Editing a nanobody against a Bacillus cereus group DUF1433 protein

The starting design is a 118-residue nanobody that sits across several strands and a small helical segment of its target, a DUF1433 domain-containing protein from the Bacillus cereus group. Every structure and every shift in binding described here is a computed prediction, unchecked by experiment.

Target sequence: MNNKTNEEKEIVAKAEEVTIKYFKEREELDVVITGHEFSPNDFQTVFIDGHVKGDKSKTFGVGIEYGGGEYNISSRSYSKSLKLKE

Starting nanobody: QVQLVEYGGGSVQAGGYLRLSCVASGSILIILVAGWYRQAPGKERELVASIYSNGGTKYADSVKGRFTISRDNAKNTVYLQMNSLKPEDTAVYYCAAVSLSSRRFSYWGQGTQVTVSS

Modelled complex:
Amino acid sequence: MNNKTNEEKEIVAKAEEVTIKYFKEREELDVVITGHEFSPNDFQTVFIDGHVKGDKSKTFGVGIEYGGGEYNISSRSYSKSLKLKE
Amino acid sequence: QVQLVEYGGGSVQAGGYLRLSCVASGSILIILVAGWYRQAPGKERELVASIYSNGGTKYADSVKGRFTISRDNAKNTVYLQMNSLKPEDTAVYYCAAVSLSSRRFSYWGQGTQVTVSS
Repeated sequence: MNNKTNEEKEIVAKAEEVTIKYFKEREELDVVITGHEFSPNDFQTVFIDGHVKGDKSKTFGVGIEYGGGEYNISSRSYSKSLKLKE
Repeated sequence: QVQLVEYGGGSVQAGGYLRLSCVASGSILIILVAGWYRQAPGKERELVASIYSNGGTKYADSVKGRFTISRDNAKNTVYLQMNSLKPEDTAVYYCAAVSLSSRRFSYWGQGTQVTVSS
């Protein structure tokens, strides 16, 4: 059985949850997740991509660091049209 | 297009200190995560320290409390301050970084030698 694939699915699910919660709670935005990408090496980070619900031009990429047992936002990047509170 | 170059390696006596620099050059570069690796002869390469764009840091247990990673975004530079150096810190030190423009692979420097004599 491929335990890496199942572990990665769990990591992605938790990282997406943290991402959605961040935008909802801190930015007051509903978002749509469009994809993910694991970092190379042992940096233990997954990048979560998406956009604001109803506006595909307002895109983001959020890095989630997961190697310490908690899921922490480690980076955030945004399209010019997406304005955040900080 | 992106190049990483390490500076600051050299020879010191045990108990000494060195500061390594990793300078990134090339197109507009936004570093999402960077780290310092080291490889001693006959050993596997190991992650020594990493720093994230949010300022978060992580350290290998063997260097915790002695090494400090930091970054200066204006200079596209990542630093490793190495204090209380020990002979077992002797290795080639490599800088690696993951950029916003290319998240699928790391850029690597060519390495700088650190030698700690007893």

Residues are numbered sequentially along each chain, not by an antibody scheme. The binder gathers Val33, Tyr37, Ser50 and Val98 around target Phe43, while its Leu32, Val98 and Arg103 rest against target Phe47. Polar contacts flank these rings: the binder's CDR2 loop hydrogen bonds to the backbone of target Ile73 and Ser74, and arginines in CDR3 pair with target Glu37 and Asp49. Each mutant is made from the template, meaning the best design so far, and compared with it.

The first mutant changes Arg104 to Tyr and Ser106 to Tyr in CDR3. The arginine forms a salt bridge with target Glu37, and the serine hydrogen bonds to target Asn41. In summary, the prediction is a large setback. The mutant cannot be placed reliably on the target. The added rings may not fit, though neither edit can be blamed separately.

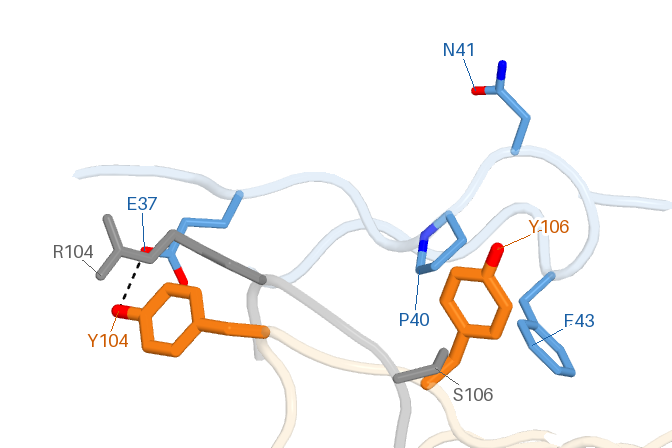
Arg104 to Tyr and Ser106 to Tyr, with old side chains in gray, new ones in orange, and target Glu37, Pro40, Asn41 and Phe43 in blue. Throughout, dashed lines are the polar contacts of just the one model drawn; the text counts only contacts that most of the models share.

Next comes Leu32 to Ile in CDR1, where the leucine leans on target Phe47. The resulting nanobody is predicted to bind more loosely than the template, and its position becomes uncertain. Isoleucine is just as large but branches closer to the backbone, so shape probably matters here.

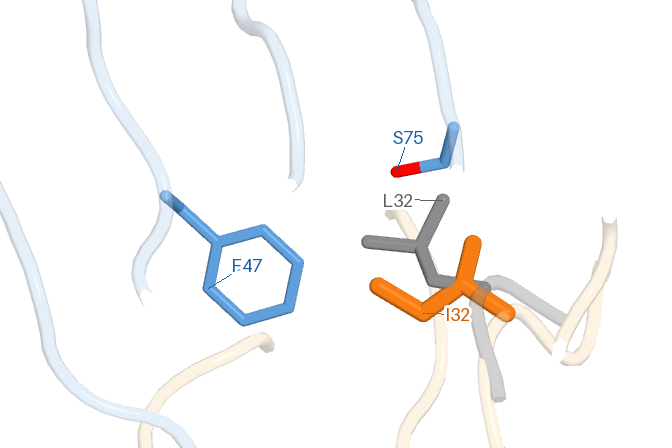
Leu32 to Ile beside target Phe47 and Ser75.

Another mutant pairs Leu32 to Phe with Tyr52 to Leu. Leu32 meets target Phe47, while Tyr52 in CDR2 hydrogen bonds to the backbone of target Phe43 and touches target Glu65 and Ser74. Computed affinity worsens sharply. No dependable arrangement emerges, so crowding at 32 cannot be distinguished from the loss of a polar group at 52.

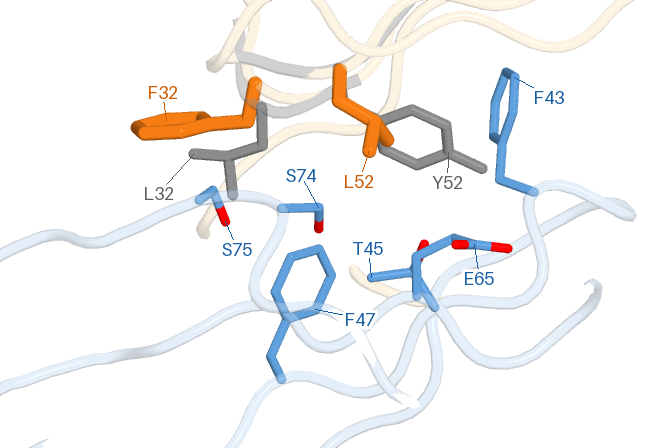
Leu32 to Phe and Tyr52 to Leu near target Phe43, Phe47, Glu65 and Ser74.

Val33 to Thr alters a CDR1 residue lying against target Phe43. The prediction is that this is likely a major setback, and no clear binding mode remains. Threonine has nearly the shape of valine, which suggests that the cost lies in bringing a hydroxyl into a nonpolar spot.

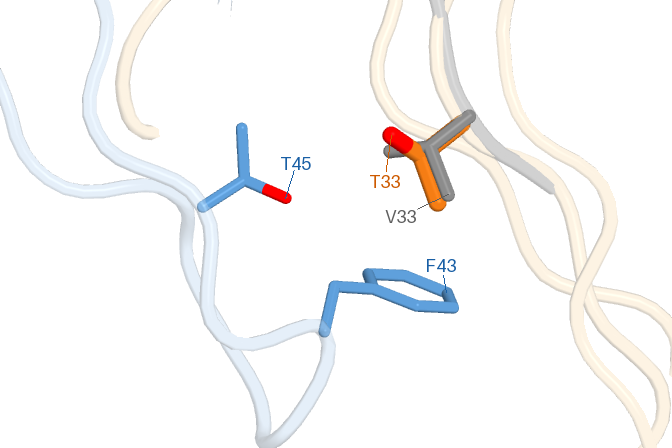
Val33 to Thr with target Phe43 and Thr45.

In CDR2, Ser53 to Pro comes with Asn54 to Ile. The serine hydrogen bonds to the backbone of target Ser74, and the asparagine to that of target Ile73 and Ser74. Per the model, the pair probably leaves recognition intact, and the template stays. Pro53 touches target Ser75, Ile54 lies along target Ile73 through Arg76, and binder Tyr52 gains a hydrogen bond to target Thr45. The bond between the main chains at target Ser74 survives, and new packing may offset the lost side-chain bonds.

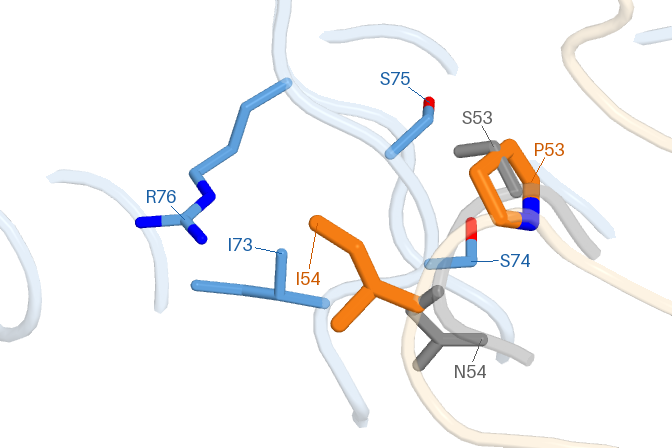
Ser53 to Pro and Asn54 to Ile along target Ile73, Ser74, Ser75 and Arg76.

Ser53 to Asn changes only the serine that bonds to the backbone of target Ser74. This edit is instructive because it hardly moves predicted binding, and it is not kept. Asn53 rests on target Ser75 instead, so the serine's hydrogen bond appears dispensable.

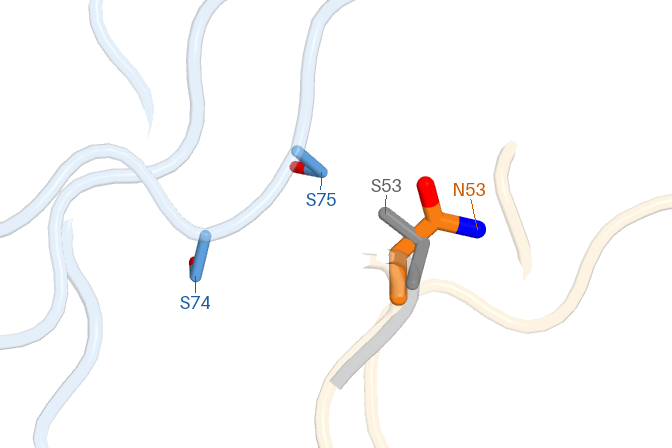
Ser53 to Asn next to target Ser74 and Ser75.

Val33 to Ile returns to the valine beside target Phe43. The computed verdict is an improvement, and this mutant becomes the template. Ile33 holds on to target Phe43 and also reaches target Thr45. Its extra carbon probably fills spare room while keeping the site nonpolar, as threonine does not.

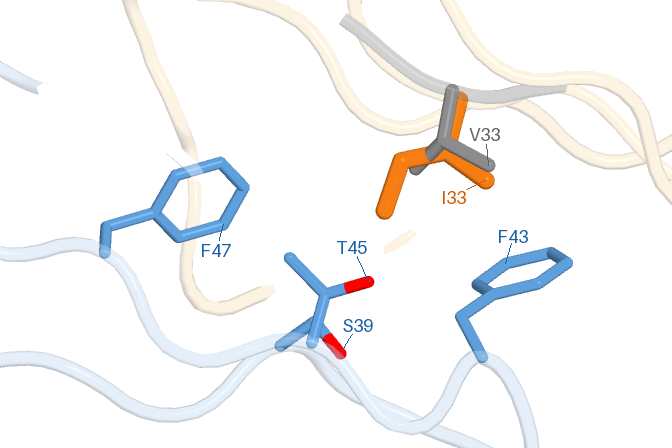
Val33 to Ile among target Ser39, Phe43, Thr45 and Phe47.

Leu32 to Ala and Ile33 to Asp together replace the side chains covering target Phe47, Phe43 and Thr45. The result is modelled as a far looser binder than the template, with no trustworthy placement. Shrinking one hydrophobic residue and burying a charge next door could each be costly.

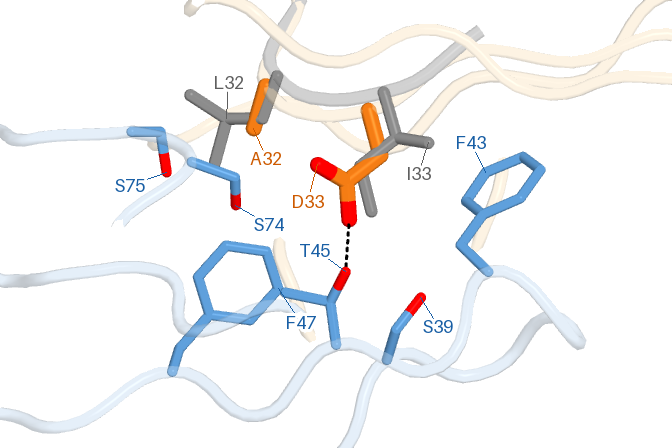
Leu32 to Ala and Ile33 to Asp facing target Phe43, Thr45 and Phe47.

Ala96 to Met lengthens a residue at the base of CDR3 that only grazes target Phe43. Predicted affinity worsens. Met96 does press on that ring, but binder Leu47 leaves target Asp42, and binder Lys58 loses its hydrogen bond to target Gln44 and its packing against target Glu65. The added bulk may nudge the nanobody out of position.

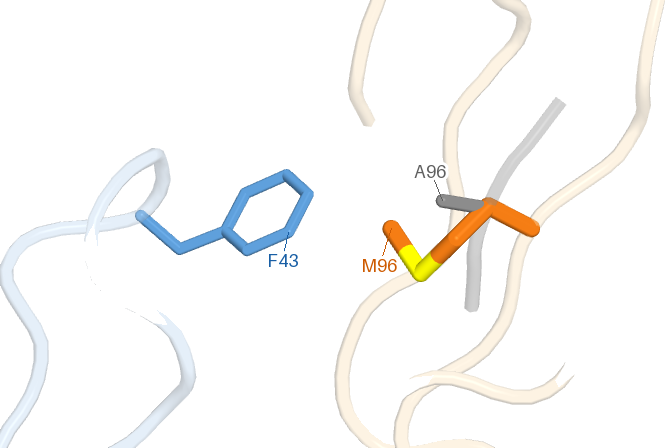
Ala96 to Met beside target Phe43.

Arg103 to Lys is combined with Phe105 to Leu in CDR3. The arginine makes salt bridges with target Glu37 and Asp49 and lies on target Phe47, while the phenylalanine just brushes target Pro40. The pair is likely a setback for modelled binding. Neither new residue holds a lasting contact, and other contacts shift. Lysine keeps the charge but may be unable to mimic arginine's broad, flat tip, although Leu105 could also contribute.

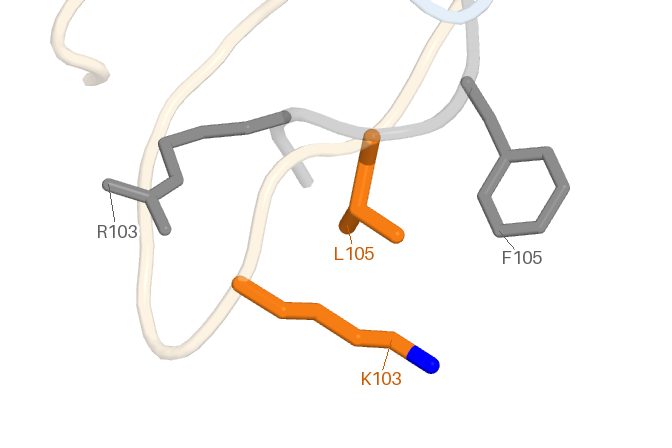
Arg103 to Lys and Phe105 to Leu, with the old binder superimposed on the new pose.

Ser50 to Tyr enlarges a small CDR2 residue bordering target Phe43. According to the model, it probably impairs recognition. Tyr50 still touches the ring and hydrogen bonds to target Gln44, but binder Lys58 gives up its own bond to that glutamine and its packing against target Glu65. The tyrosine seems to gain a partner by displacing a useful neighbor.

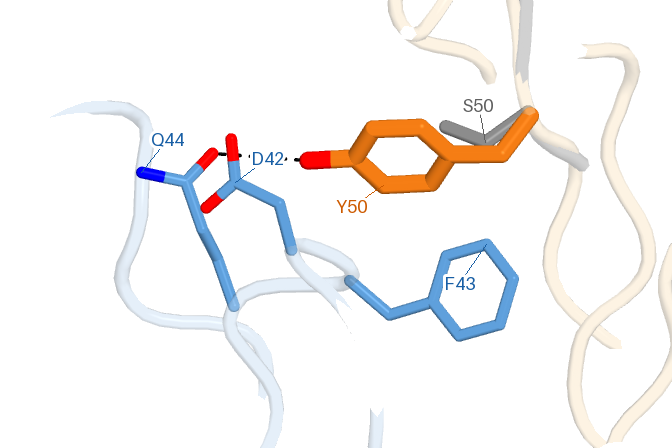
Ser50 to Tyr with target Asp42, Phe43 and Gln44.

Leu32 to Glu swaps the leucine on target Phe47 for an acid. The edit deserves attention because it severely impairs predicted binding. The nanobody finds no convincing seat, plausibly because a carboxylate gains little from an aromatic ring in exchange for the water it sheds.

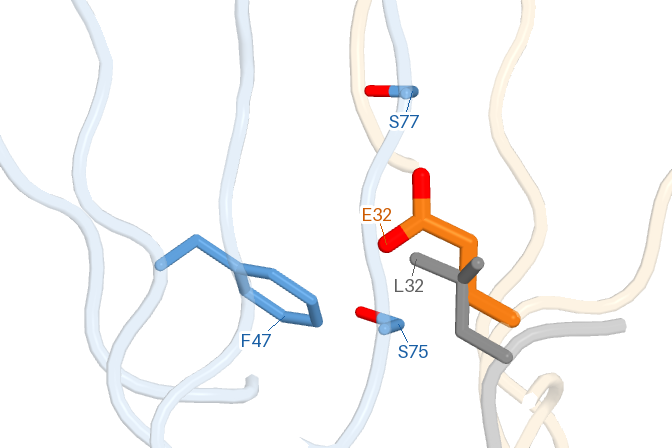
Leu32 to Glu near target Phe47, Ser75 and Ser77.

Ile33 to Val is tried with Phe105 to Tyr. The isoleucine contacts target Phe43 and Thr45, and the phenylalanine skims target Pro40. Overall, the prediction is a large setback, with no reliable complex to inspect. Since this mutant is simply the starting design plus Tyr105, suspicion falls on the tyrosine as well as the shorter valine, though the contacts do not explain why.

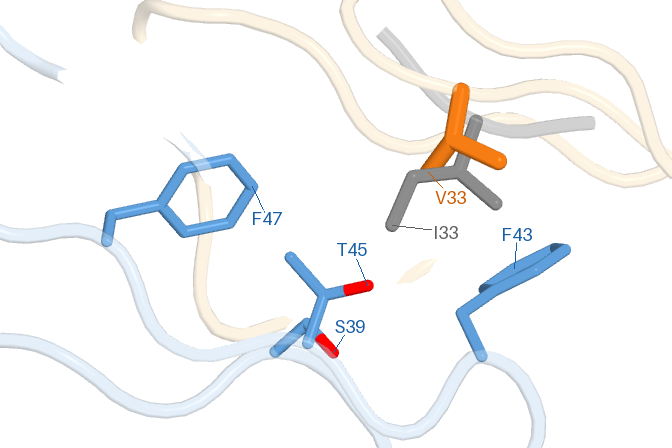
Ile33 to Val among target Ser39, Phe43, Thr45 and Phe47.

Gly35 to Phe adds a ring at the end of CDR1, where the glycine scarcely reaches target Phe43. This nanobody is expected to bind far more loosely than the template, and its placement is unresolved. There is probably no room for so large a side chain.

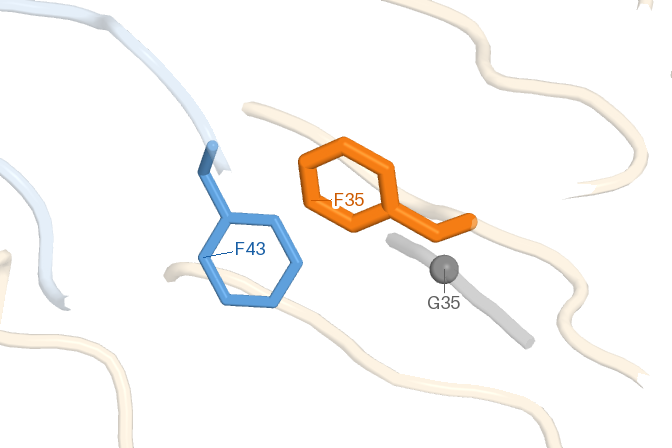
Gly35 to Phe beside target Phe43.

Asn54 to Asp is paired with Arg103 to Gly. The asparagine bonds to the backbone of target Ile73 and Ser74, and the arginine engages target Glu37, Asp49 and Phe47. Modelled affinity drops. Asp54 keeps the main-chain bond, bonds to the backbone of target Ser75 and forms a salt bridge with target Arg76. Gly103, however, has no stable partner, and binder Leu100 leaves target Ser77. Both mutants lacking Arg103 fare worse, which points to the arginine without isolating it.

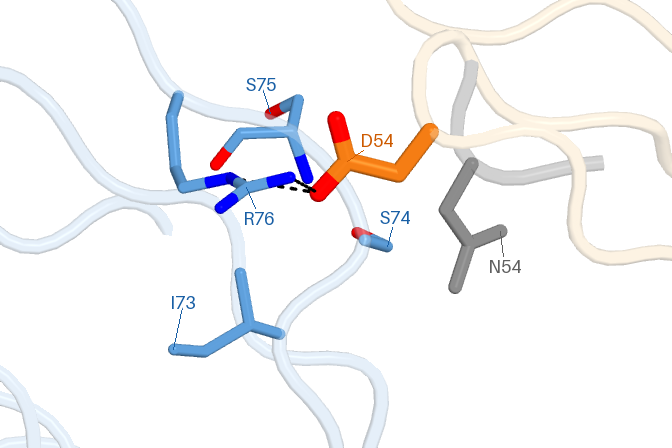
Asn54 to Asp along target Ile73, Ser74, Ser75 and Arg76.

Tyr52 to Gln replaces the residue that bonds to the backbone of target Phe43 and lies against target Glu65 and Ser74. By the prediction it is likely an improvement, and it joins Ile33 in the template. Gln52 retains the packing and now hydrogen bonds to target Thr45 and Ser74, while binder Ser53 trades its hydrogen bond for contact with target Ser75. A flexible amide, able to both donate and accept, probably suits this hydroxyl-bearing patch.

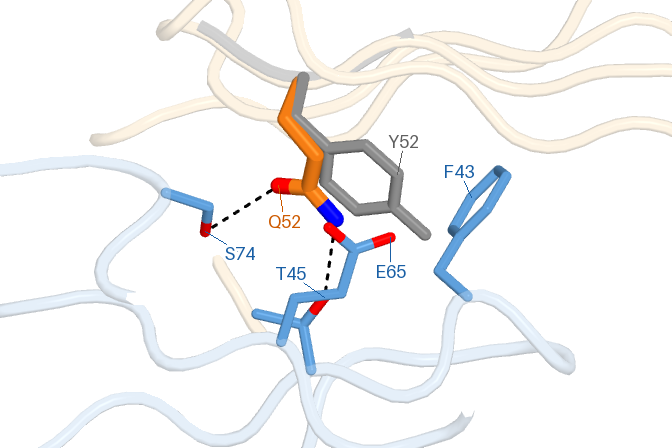
Tyr52 to Gln with target Phe43, Thr45, Glu65 and Ser74.

Arg104 to Gly comes with Phe105 to Lys. The arginine forms a salt bridge with target Glu37, and the phenylalanine lightly touches target Pro40. Per the model, the pair probably enhances recognition, and both edits are kept. The backbone of Gly104 hydrogen bonds to target Glu37, binder Arg103 now also packs against that glutamate, and Lys105 stays marginal. Binder Leu47, Val98 and Ser106 lose contact with target Asp42, Phe47 and Asn41, respectively. Glycine may let the loop settle differently, or lysine may suit an exposed site better, and the two effects cannot be separated.

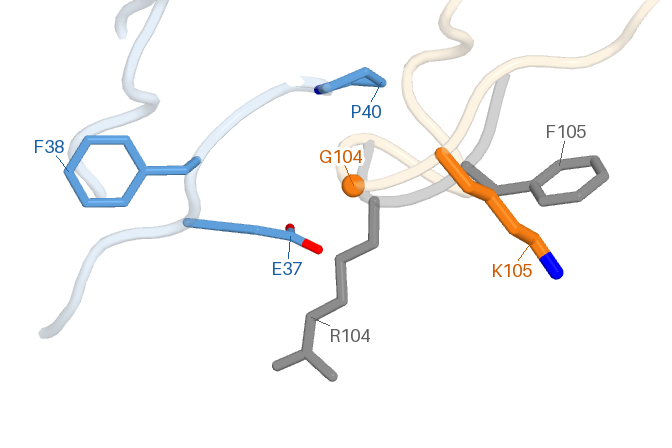
Arg104 to Gly and Phe105 to Lys near target Glu37, Phe38 and Pro40.

This mutant is the best design overall, carrying Val33 to Ile, Tyr52 to Gln, Arg104 to Gly and Phe105 to Lys. It is predicted to bind far better than the starting design, and its interface is modelled with confidence.

Final nanobody: QVQLVEYGGGSVQAGGYLRLSCVASGSILIILIAGWYRQAPGKERELVASIQSNGGTKYADSVKGRFTISRDNAKNTVYLQMNSLKPEDTAVYYCAAVSLSSRGKSYWGQGTQVTVSS

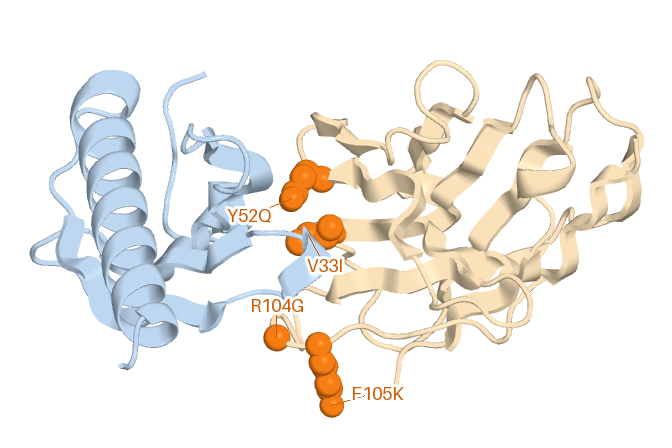
The whole final complex, with the target in pale blue, the binder in pale orange, and side chains that differ from the start as orange spheres.

Against this target, the predictions favor a closely fitted nonpolar cover for its Phe43 and Phe47. On the binder, that means leucine at 32 and isoleucine at 33, supported by Tyr37 and Val98, with small residues at 35, 50 and 96. They disfavor polar side chains at 33, a change of shape or charge at 32, and bulk at those small positions, even when it adds a contact.

Around that core, they favor glutamine at 52 for target Thr45 and Ser74, Lys58 left free to meet target Gln44 and Glu65, and probably arginine at 103 for target Glu37, Asp49 and Phe47. Binder positions 53 and 54 appear more tolerant, with the main-chain bond from 54 to target Ser74 persisting through substitutions. In CDR3, the predictions favor Gly104 together with Lys105 and disfavor the combinations that bring tyrosine into positions 104 to 106.